Interviewer: The target is the NH(3)-dependent NAD(+) synthetase (nadE) of Coprothermobacter proteolyticus: MNTAMEETQRIEQFLRKALVSERKHGYLIGVSGGLDSAVVLKLLVQAVGKENVLGLILPDRDTEKKSTTLARSLLEQEKVPYKVISMTPLLRHLGVYKDMPLFLLPTRGLKESIVRRFYNDYTKKLNKPVFFAQWEEPPTQLPYFYEGIAYYRIKHRVRMATLYYYAEKNDYLLVGCTNLSERLIGFYVKYGDDVCDVAPIAHLYKTEVRQLSEYLSVPEDIRNRPPSPDLIPGITDEYSLGINYETLDQILAGLEEGKTAEDLKQLFPADIVELVINQVKFTQKLEGKPYMLKRA

The starting binder is a 124-residue nanobody: DVQLVESGGGLVQPGGSLRLSCAASGRTFSEYSVGWFRQAPGKEREFIGAISYSGDSTYYAVSEKGRFTISRDNSKNTLYLQMNSLRPEDTAVYYCAAEPGWYDLEDSSEYDYWGQGTLVTVSS

Where do they meet?

Designer: Every structure and binding outcome here is a computational estimate, and none has been measured. Numbering is sequential along each chain, without an antibody scheme.

The site spans helix and strand surfaces. In the binder's CDR2 loop, Ser52 and Ser54 hydrogen-bond to target Glu76, while Tyr53 rests against target Arg72 and Glu76. In CDR3, Pro100 touches target Val84 and makes a backbone hydrogen bond to target Arg72. Binder Trp102 lies against target Tyr82, their backbones hydrogen-bonded. Binder Tyr103 contacts target Leu54 and Lys83 and hydrogen-bonds to target Asn170, and binder Glu110 forms a salt bridge with that same lysine.

Interviewer: Take p.Ser33Ala/p.Asp56Arg in the binder. Ser33 in CDR1 has no lasting contact, and Asp56 in CDR2 grazes target Glu76. How does this variant fare against the start?

Designer: It is predicted to fare far worse. Arginine might seem suited to a nearby glutamate, but no reliable pose emerges, and neither substitution can be blamed separately.

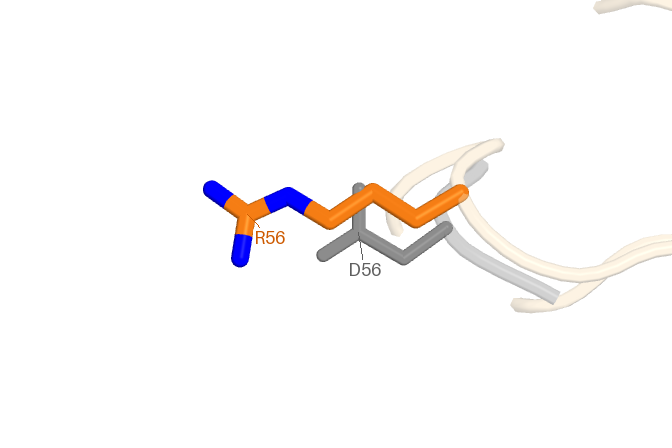
The p.Asp56Arg site, with the old binder overlaid on the new pose; close-ups show old side chains gray, new ones orange and target residues, absent here, blue. These views use one predicted model apiece and draw its polar contacts as dashes; the text counts only contacts that most of the models share.

Interviewer: In p.Ser33Ala/p.Ser57Ile, the second substitution replaces a CDR2 serine that brushes target Lys79. Does the binder become less sticky?

Designer: Yes, much less sticky in the prediction. Its placement is too uncertain to say what isoleucine touches.

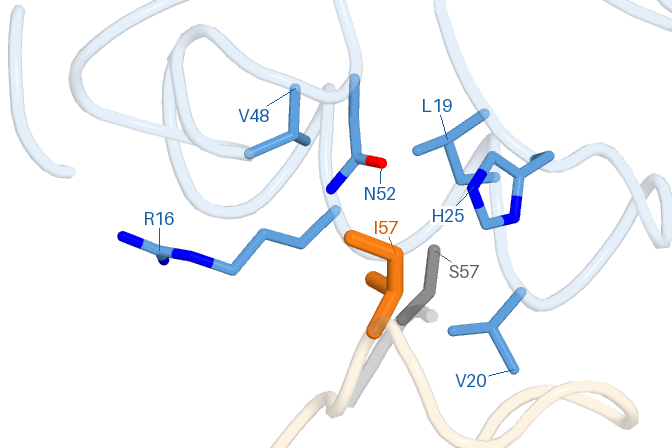
An overlay of p.Ser57Ile on the new pose, with target Arg16, Leu19, Val20 and His25 among the residues drawn.

Interviewer: With p.Ser33Ala/p.Val34Met, both positions lie in CDR1 without steady target contact. Is binding impaired?

Designer: Yes, predicted binding is severely impaired. There is no dependable pose, and the contacts don't explain why. The start remains the working design.

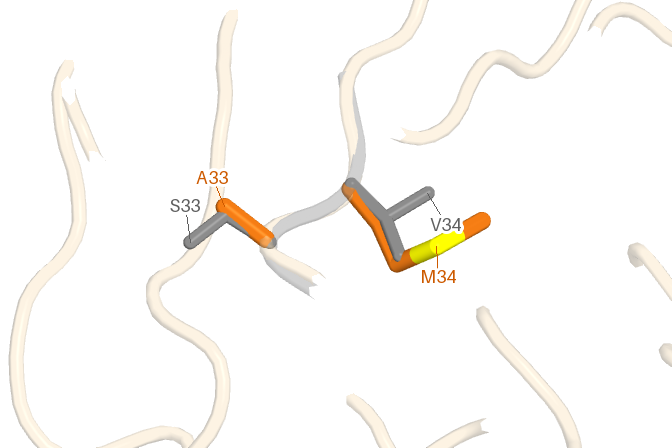
An overlay of p.Ser33Ala/p.Val34Met on the new pose.

Interviewer: The variant p.Ser33Ala/p.Asp107Thr/p.Ser108Pro includes two CDR3 positions, also without steady contact. Can I order it without worrying about losing binding?

Designer: Yes, binding is expected to improve, and this becomes the working design. None of the new residues holds on to the target. Proline restricts the backbone and may steady CDR3, though this variant can't separate the three substitutions. Ala33 is at least tolerated in this company.

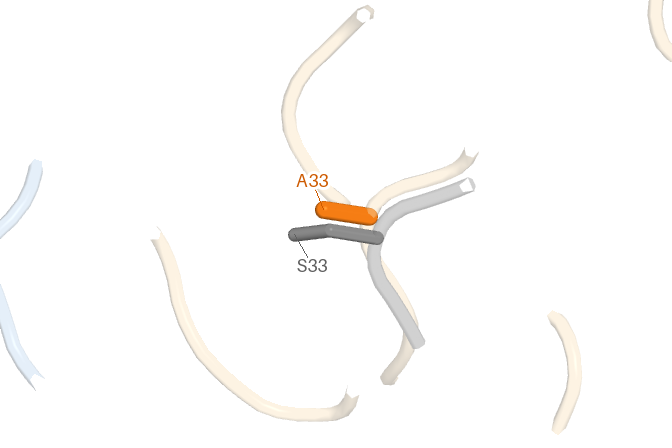
A close-up of p.Ser33Ala.

Interviewer: Next, p.Tyr59Asp/p.Thr107Asp/p.Pro108Ser reverses both CDR3 substitutions and replaces a CDR2 tyrosine that has no regular target partner. Is it likely to be harmful?

Designer: Yes, it is predicted to be very harmful. No trustworthy pose remains, and the effect of Asp59 is entangled with the reversions.

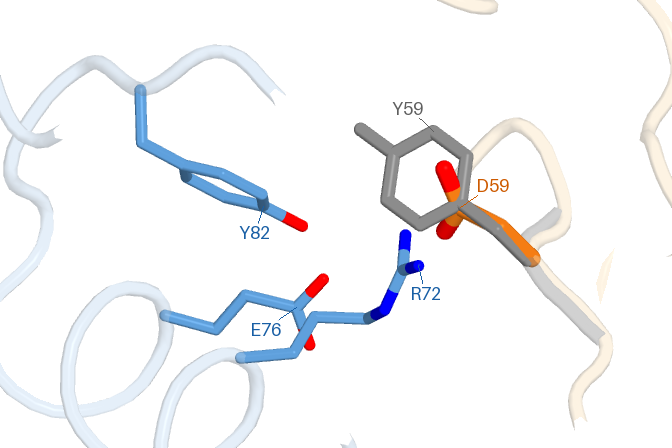
An overlay of p.Tyr59Asp on the new pose, with target Arg72, Glu76 and Tyr82.

Interviewer: How does p.Pro108Ser alone, removing that noncontacting proline, compare with the working design?

Designer: It fares far worse computationally, with no settled pose. Pro108 therefore matters in this background, perhaps by holding CDR3 in a shape that presents its contact residues.

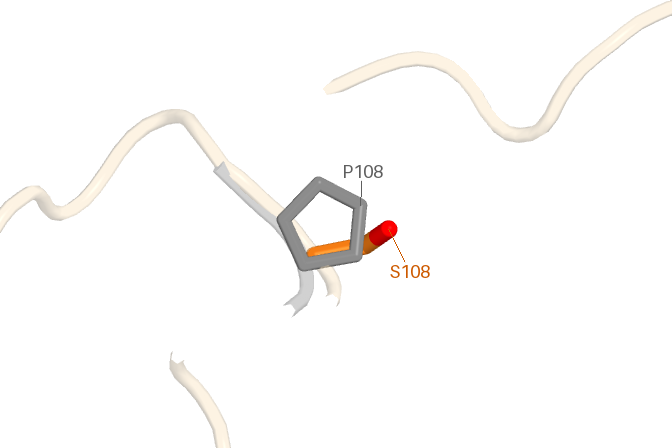
An overlay of p.Pro108Ser on the new pose.

Interviewer: In p.Glu106Tyr/p.Thr107Asp/p.Pro108Ser, none of the replaced CDR3 residues steadily touches the target. Does the binder become less sticky?

Designer: Yes, its modelled stickiness falls sharply, and its position is uncertain. Losing the proline could account for that, so we learn little about Tyr106.

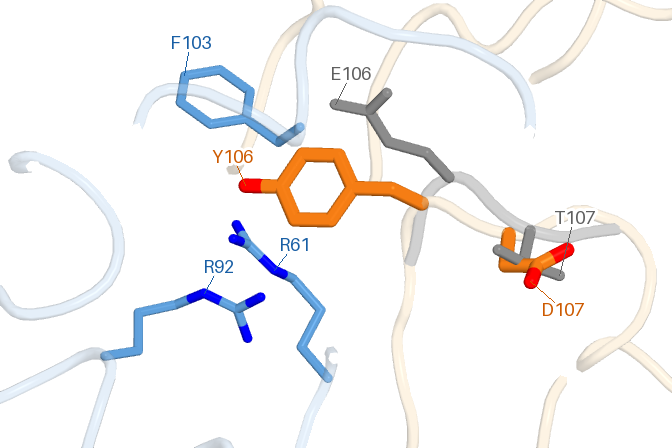
An overlay of p.Glu106Tyr/p.Thr107Asp on the new pose, with target Arg61, Arg92 and Phe103.

Interviewer: And p.Trp102Tyr/p.Thr107Asp/p.Pro108Ser? Binder Trp102 has both packing and a backbone hydrogen bond with target Tyr82. Is binding impaired?

Designer: Yes, heavily impaired in the prediction, without a credible pose. Tyrosine offers less surface than tryptophan, but the proline is gone too, so this doesn't establish that tryptophan is required.

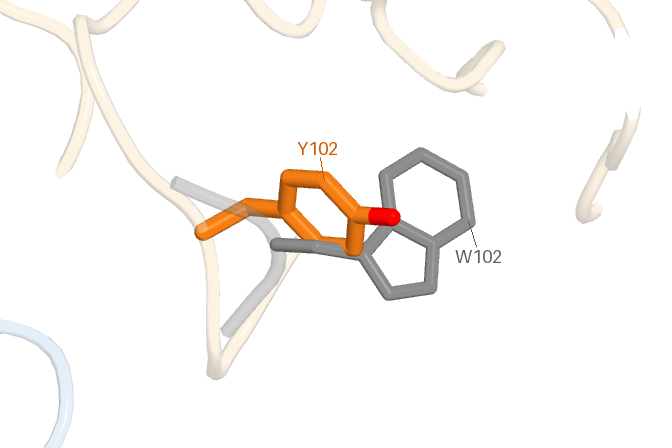
An overlay of p.Trp102Tyr on the new pose.

Interviewer: Consider p.Arg27Phe/p.Asp56Gly/p.Glu99Gln/p.Pro100Glu. Arg27 in CDR1 and Glu99 in CDR3 lack steady contacts, Asp56 grazes target Glu76, and Pro100 meets target Arg72 and Val84. Can I order it without risking binding?

Designer: Yes, predicted binding improves, and all four join the working design. Glu100 forms a salt bridge with target Arg72 and both touches target Val84 and hydrogen-bonds to it, backbone to backbone. Binder Glu31 now leans on that arginine too. Gly56 stays marginal, and Phe27 and Gln99 have no steady partners.

Unlike proline, glutamate has a backbone NH to offer a strand, while glycine removes a negative charge near target Glu76. Either could help, but no substitution is isolated.

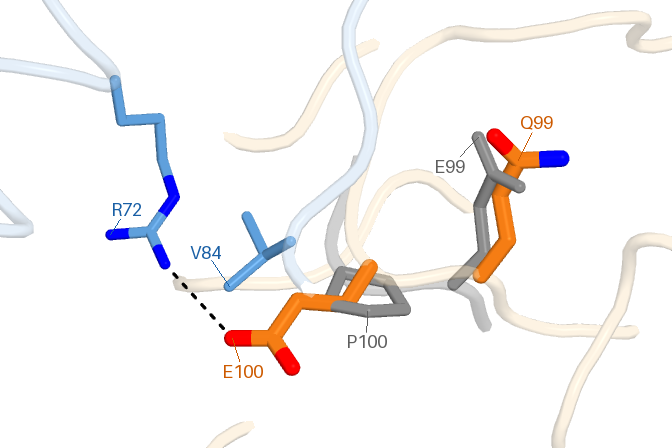
A close-up of p.Glu99Gln/p.Pro100Glu with target Arg72 and Val84.

Interviewer: Binder Thr107 still has no steady contact. Is p.Thr107Asp likely to be harmful?

Designer: No, it is predicted to be about neutral, and the working design keeps threonine. Aspartate finds no partner either, which may explain the tolerance, although binder Gly56 gains a backbone hydrogen bond to target Glu76.

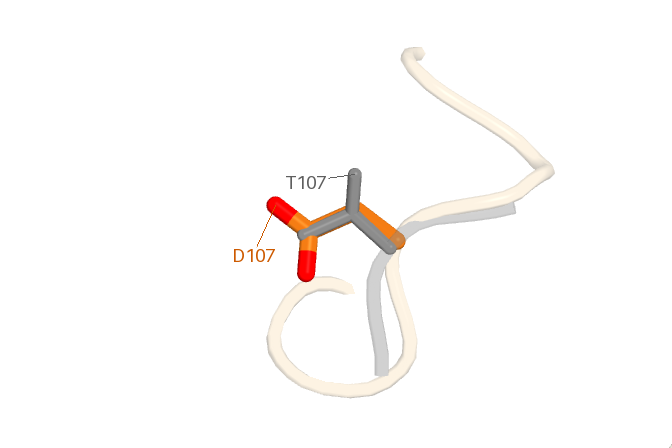
A close-up of p.Thr107Asp.

Interviewer: Then p.Thr107Asp/p.Asp112Lys adds a charge reversal at another noncontacting CDR3 position. How does it fare?

Designer: Slightly better in the prediction, so both are carried forward. Neither residue engages the target, and binder Glu100 actually loses its salt bridge and backbone hydrogen bond, so contacts don't explain the gain. Since Asp107 alone is neutral, Lys112 is the likelier contributor.

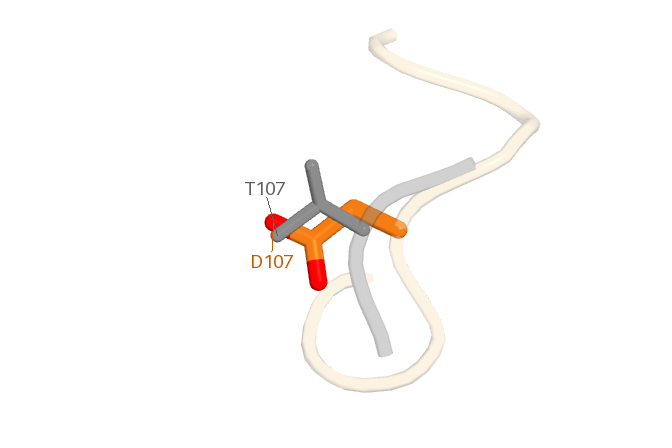
A close-up of the p.Thr107Asp site in this variant.

Interviewer: Binder Glu31 in CDR1 rests against target Arg72. Does p.Glu31Trp make the binder less sticky?

Designer: Yes, slightly less, as modelled. Tryptophan keeps that contact, the backbones of binder Gly56 and Ser57 hydrogen-bond to target Glu76, and binder Glu100 regains its salt bridge. Despite those additions, an acidic residue may simply suit the arginine better. Glu31 stays.

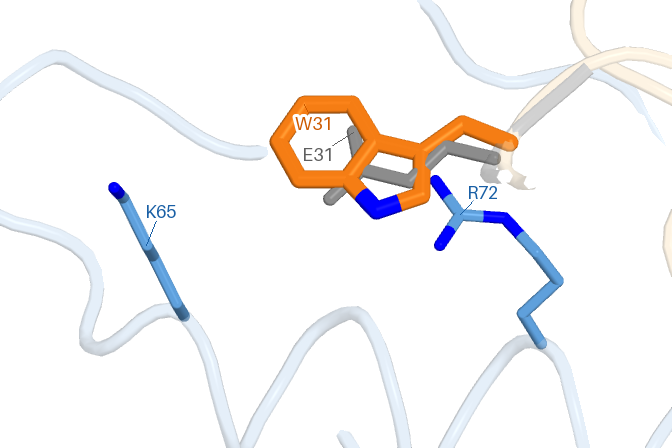
A close-up of p.Glu31Trp with target Lys65 and Arg72.

Interviewer: In p.Gly56Asp/p.Pro108Ser, the glycine only skims target Glu76 and the proline has no steady partner. Is binding impaired?

Designer: No, predicted binding is preserved, and the working design is unchanged. Asp56 puts a like charge near target Glu76, while Ser108 makes no lasting contact. The substitutions adopted since the lone proline reversal may have made the loop less dependent on it.

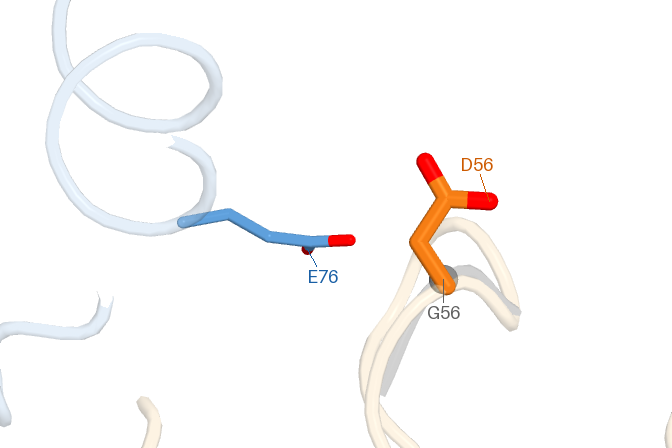
A close-up of p.Gly56Asp with target Glu76.

Interviewer: The variant p.Gly56Asp/p.Pro108Ser/p.Lys112Gln also replaces the noncontacting lysine. Can I order it without losing binding?

Designer: No, binding is expected to drop slightly. Asp56 again sits near target Glu76, and binder Glu100 recovers its salt bridge and backbone hydrogen bond. Gln112 has no steady partner, yet it is the only difference from the previous variant. That suggests a small indirect benefit from lysine, perhaps electrostatic.

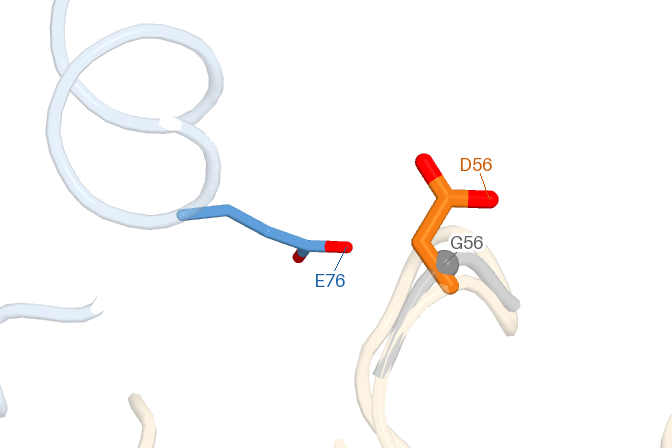
The p.Gly56Asp site in this variant, beside target Glu76.

Interviewer: Binder Tyr103 lies against target Leu54 and Lys83. Is p.Tyr103Gln likely to be harmful?

Designer: Yes, the predicted harm is large, and no reliable pose remains. The ring probably covers the leucine and the lysine's hydrocarbon stem in a way that flexible, polar glutamine cannot.

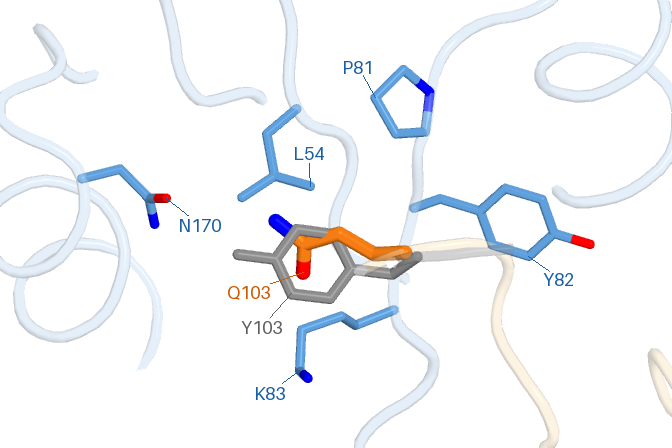
A close-up of p.Tyr103Gln with target Leu54, Pro81, Tyr82, Lys83 and Asn170.

Interviewer: Which design comes out best overall?

Designer: The one carrying p.Arg27Phe/p.Ser33Ala/p.Asp56Gly/p.Glu99Gln/p.Pro100Glu/p.Ser108Pro/p.Asp112Lys. It is predicted to bind far better than the start, with moderate confidence in its interface: DVQLVESGGGLVQPGGSLRLSCAASGFTFSEYAVGWFRQAPGKEREFIGAISYSGGSTYYAVSEKGRFTISRDNSKNTLYLQMNSLRPEDTAVYYCAAQEGWYDLEDPSEYKYWGQGTLVTVSS

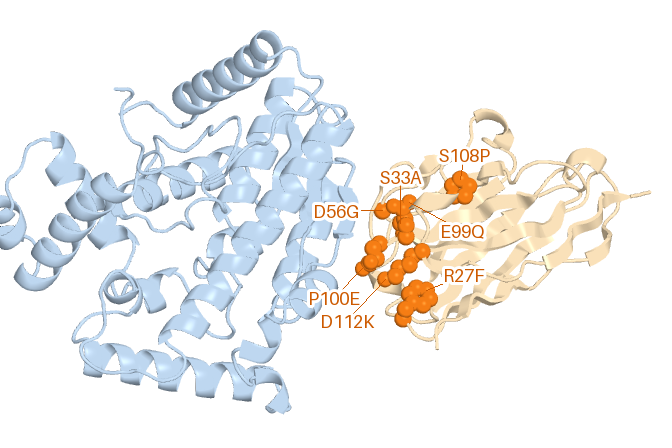
The final complex, with the target pale blue, the binder pale orange and side chains that differ from the start as orange spheres.

Interviewer: So what does this target want from a binder?

Designer: Along the target's strands, the predictions favor aromatic packing, most clearly binder Tyr103 against target Leu54 and Lys83. Binder Trp102 pairs with target Tyr82, Glu100 touches target Val84, and acidic Glu110 meets target Lys83, though none of these three is varied alone.

On the helix, the best design keeps small hydroxyl side chains, Ser52 and Ser54, bonded to target Glu76. Binder Tyr53 covers target Arg72 and Glu76 and hydrogen-bonds to the backbone of target Ser73. Those three binder positions are never varied. Beside target Arg72, binder Glu31 is slightly preferred to tryptophan.

Away from the contacts, the predictions mildly favor binder Lys112, and favor Pro108 strongly in one background but not evidently in a later one. They argue against trading the Tyr103 ring for glutamine, against pairing Ala33 with Arg56, Ile57 or Met34 in the starting binder, and against assuming that extra hydrogen bonds make a better design.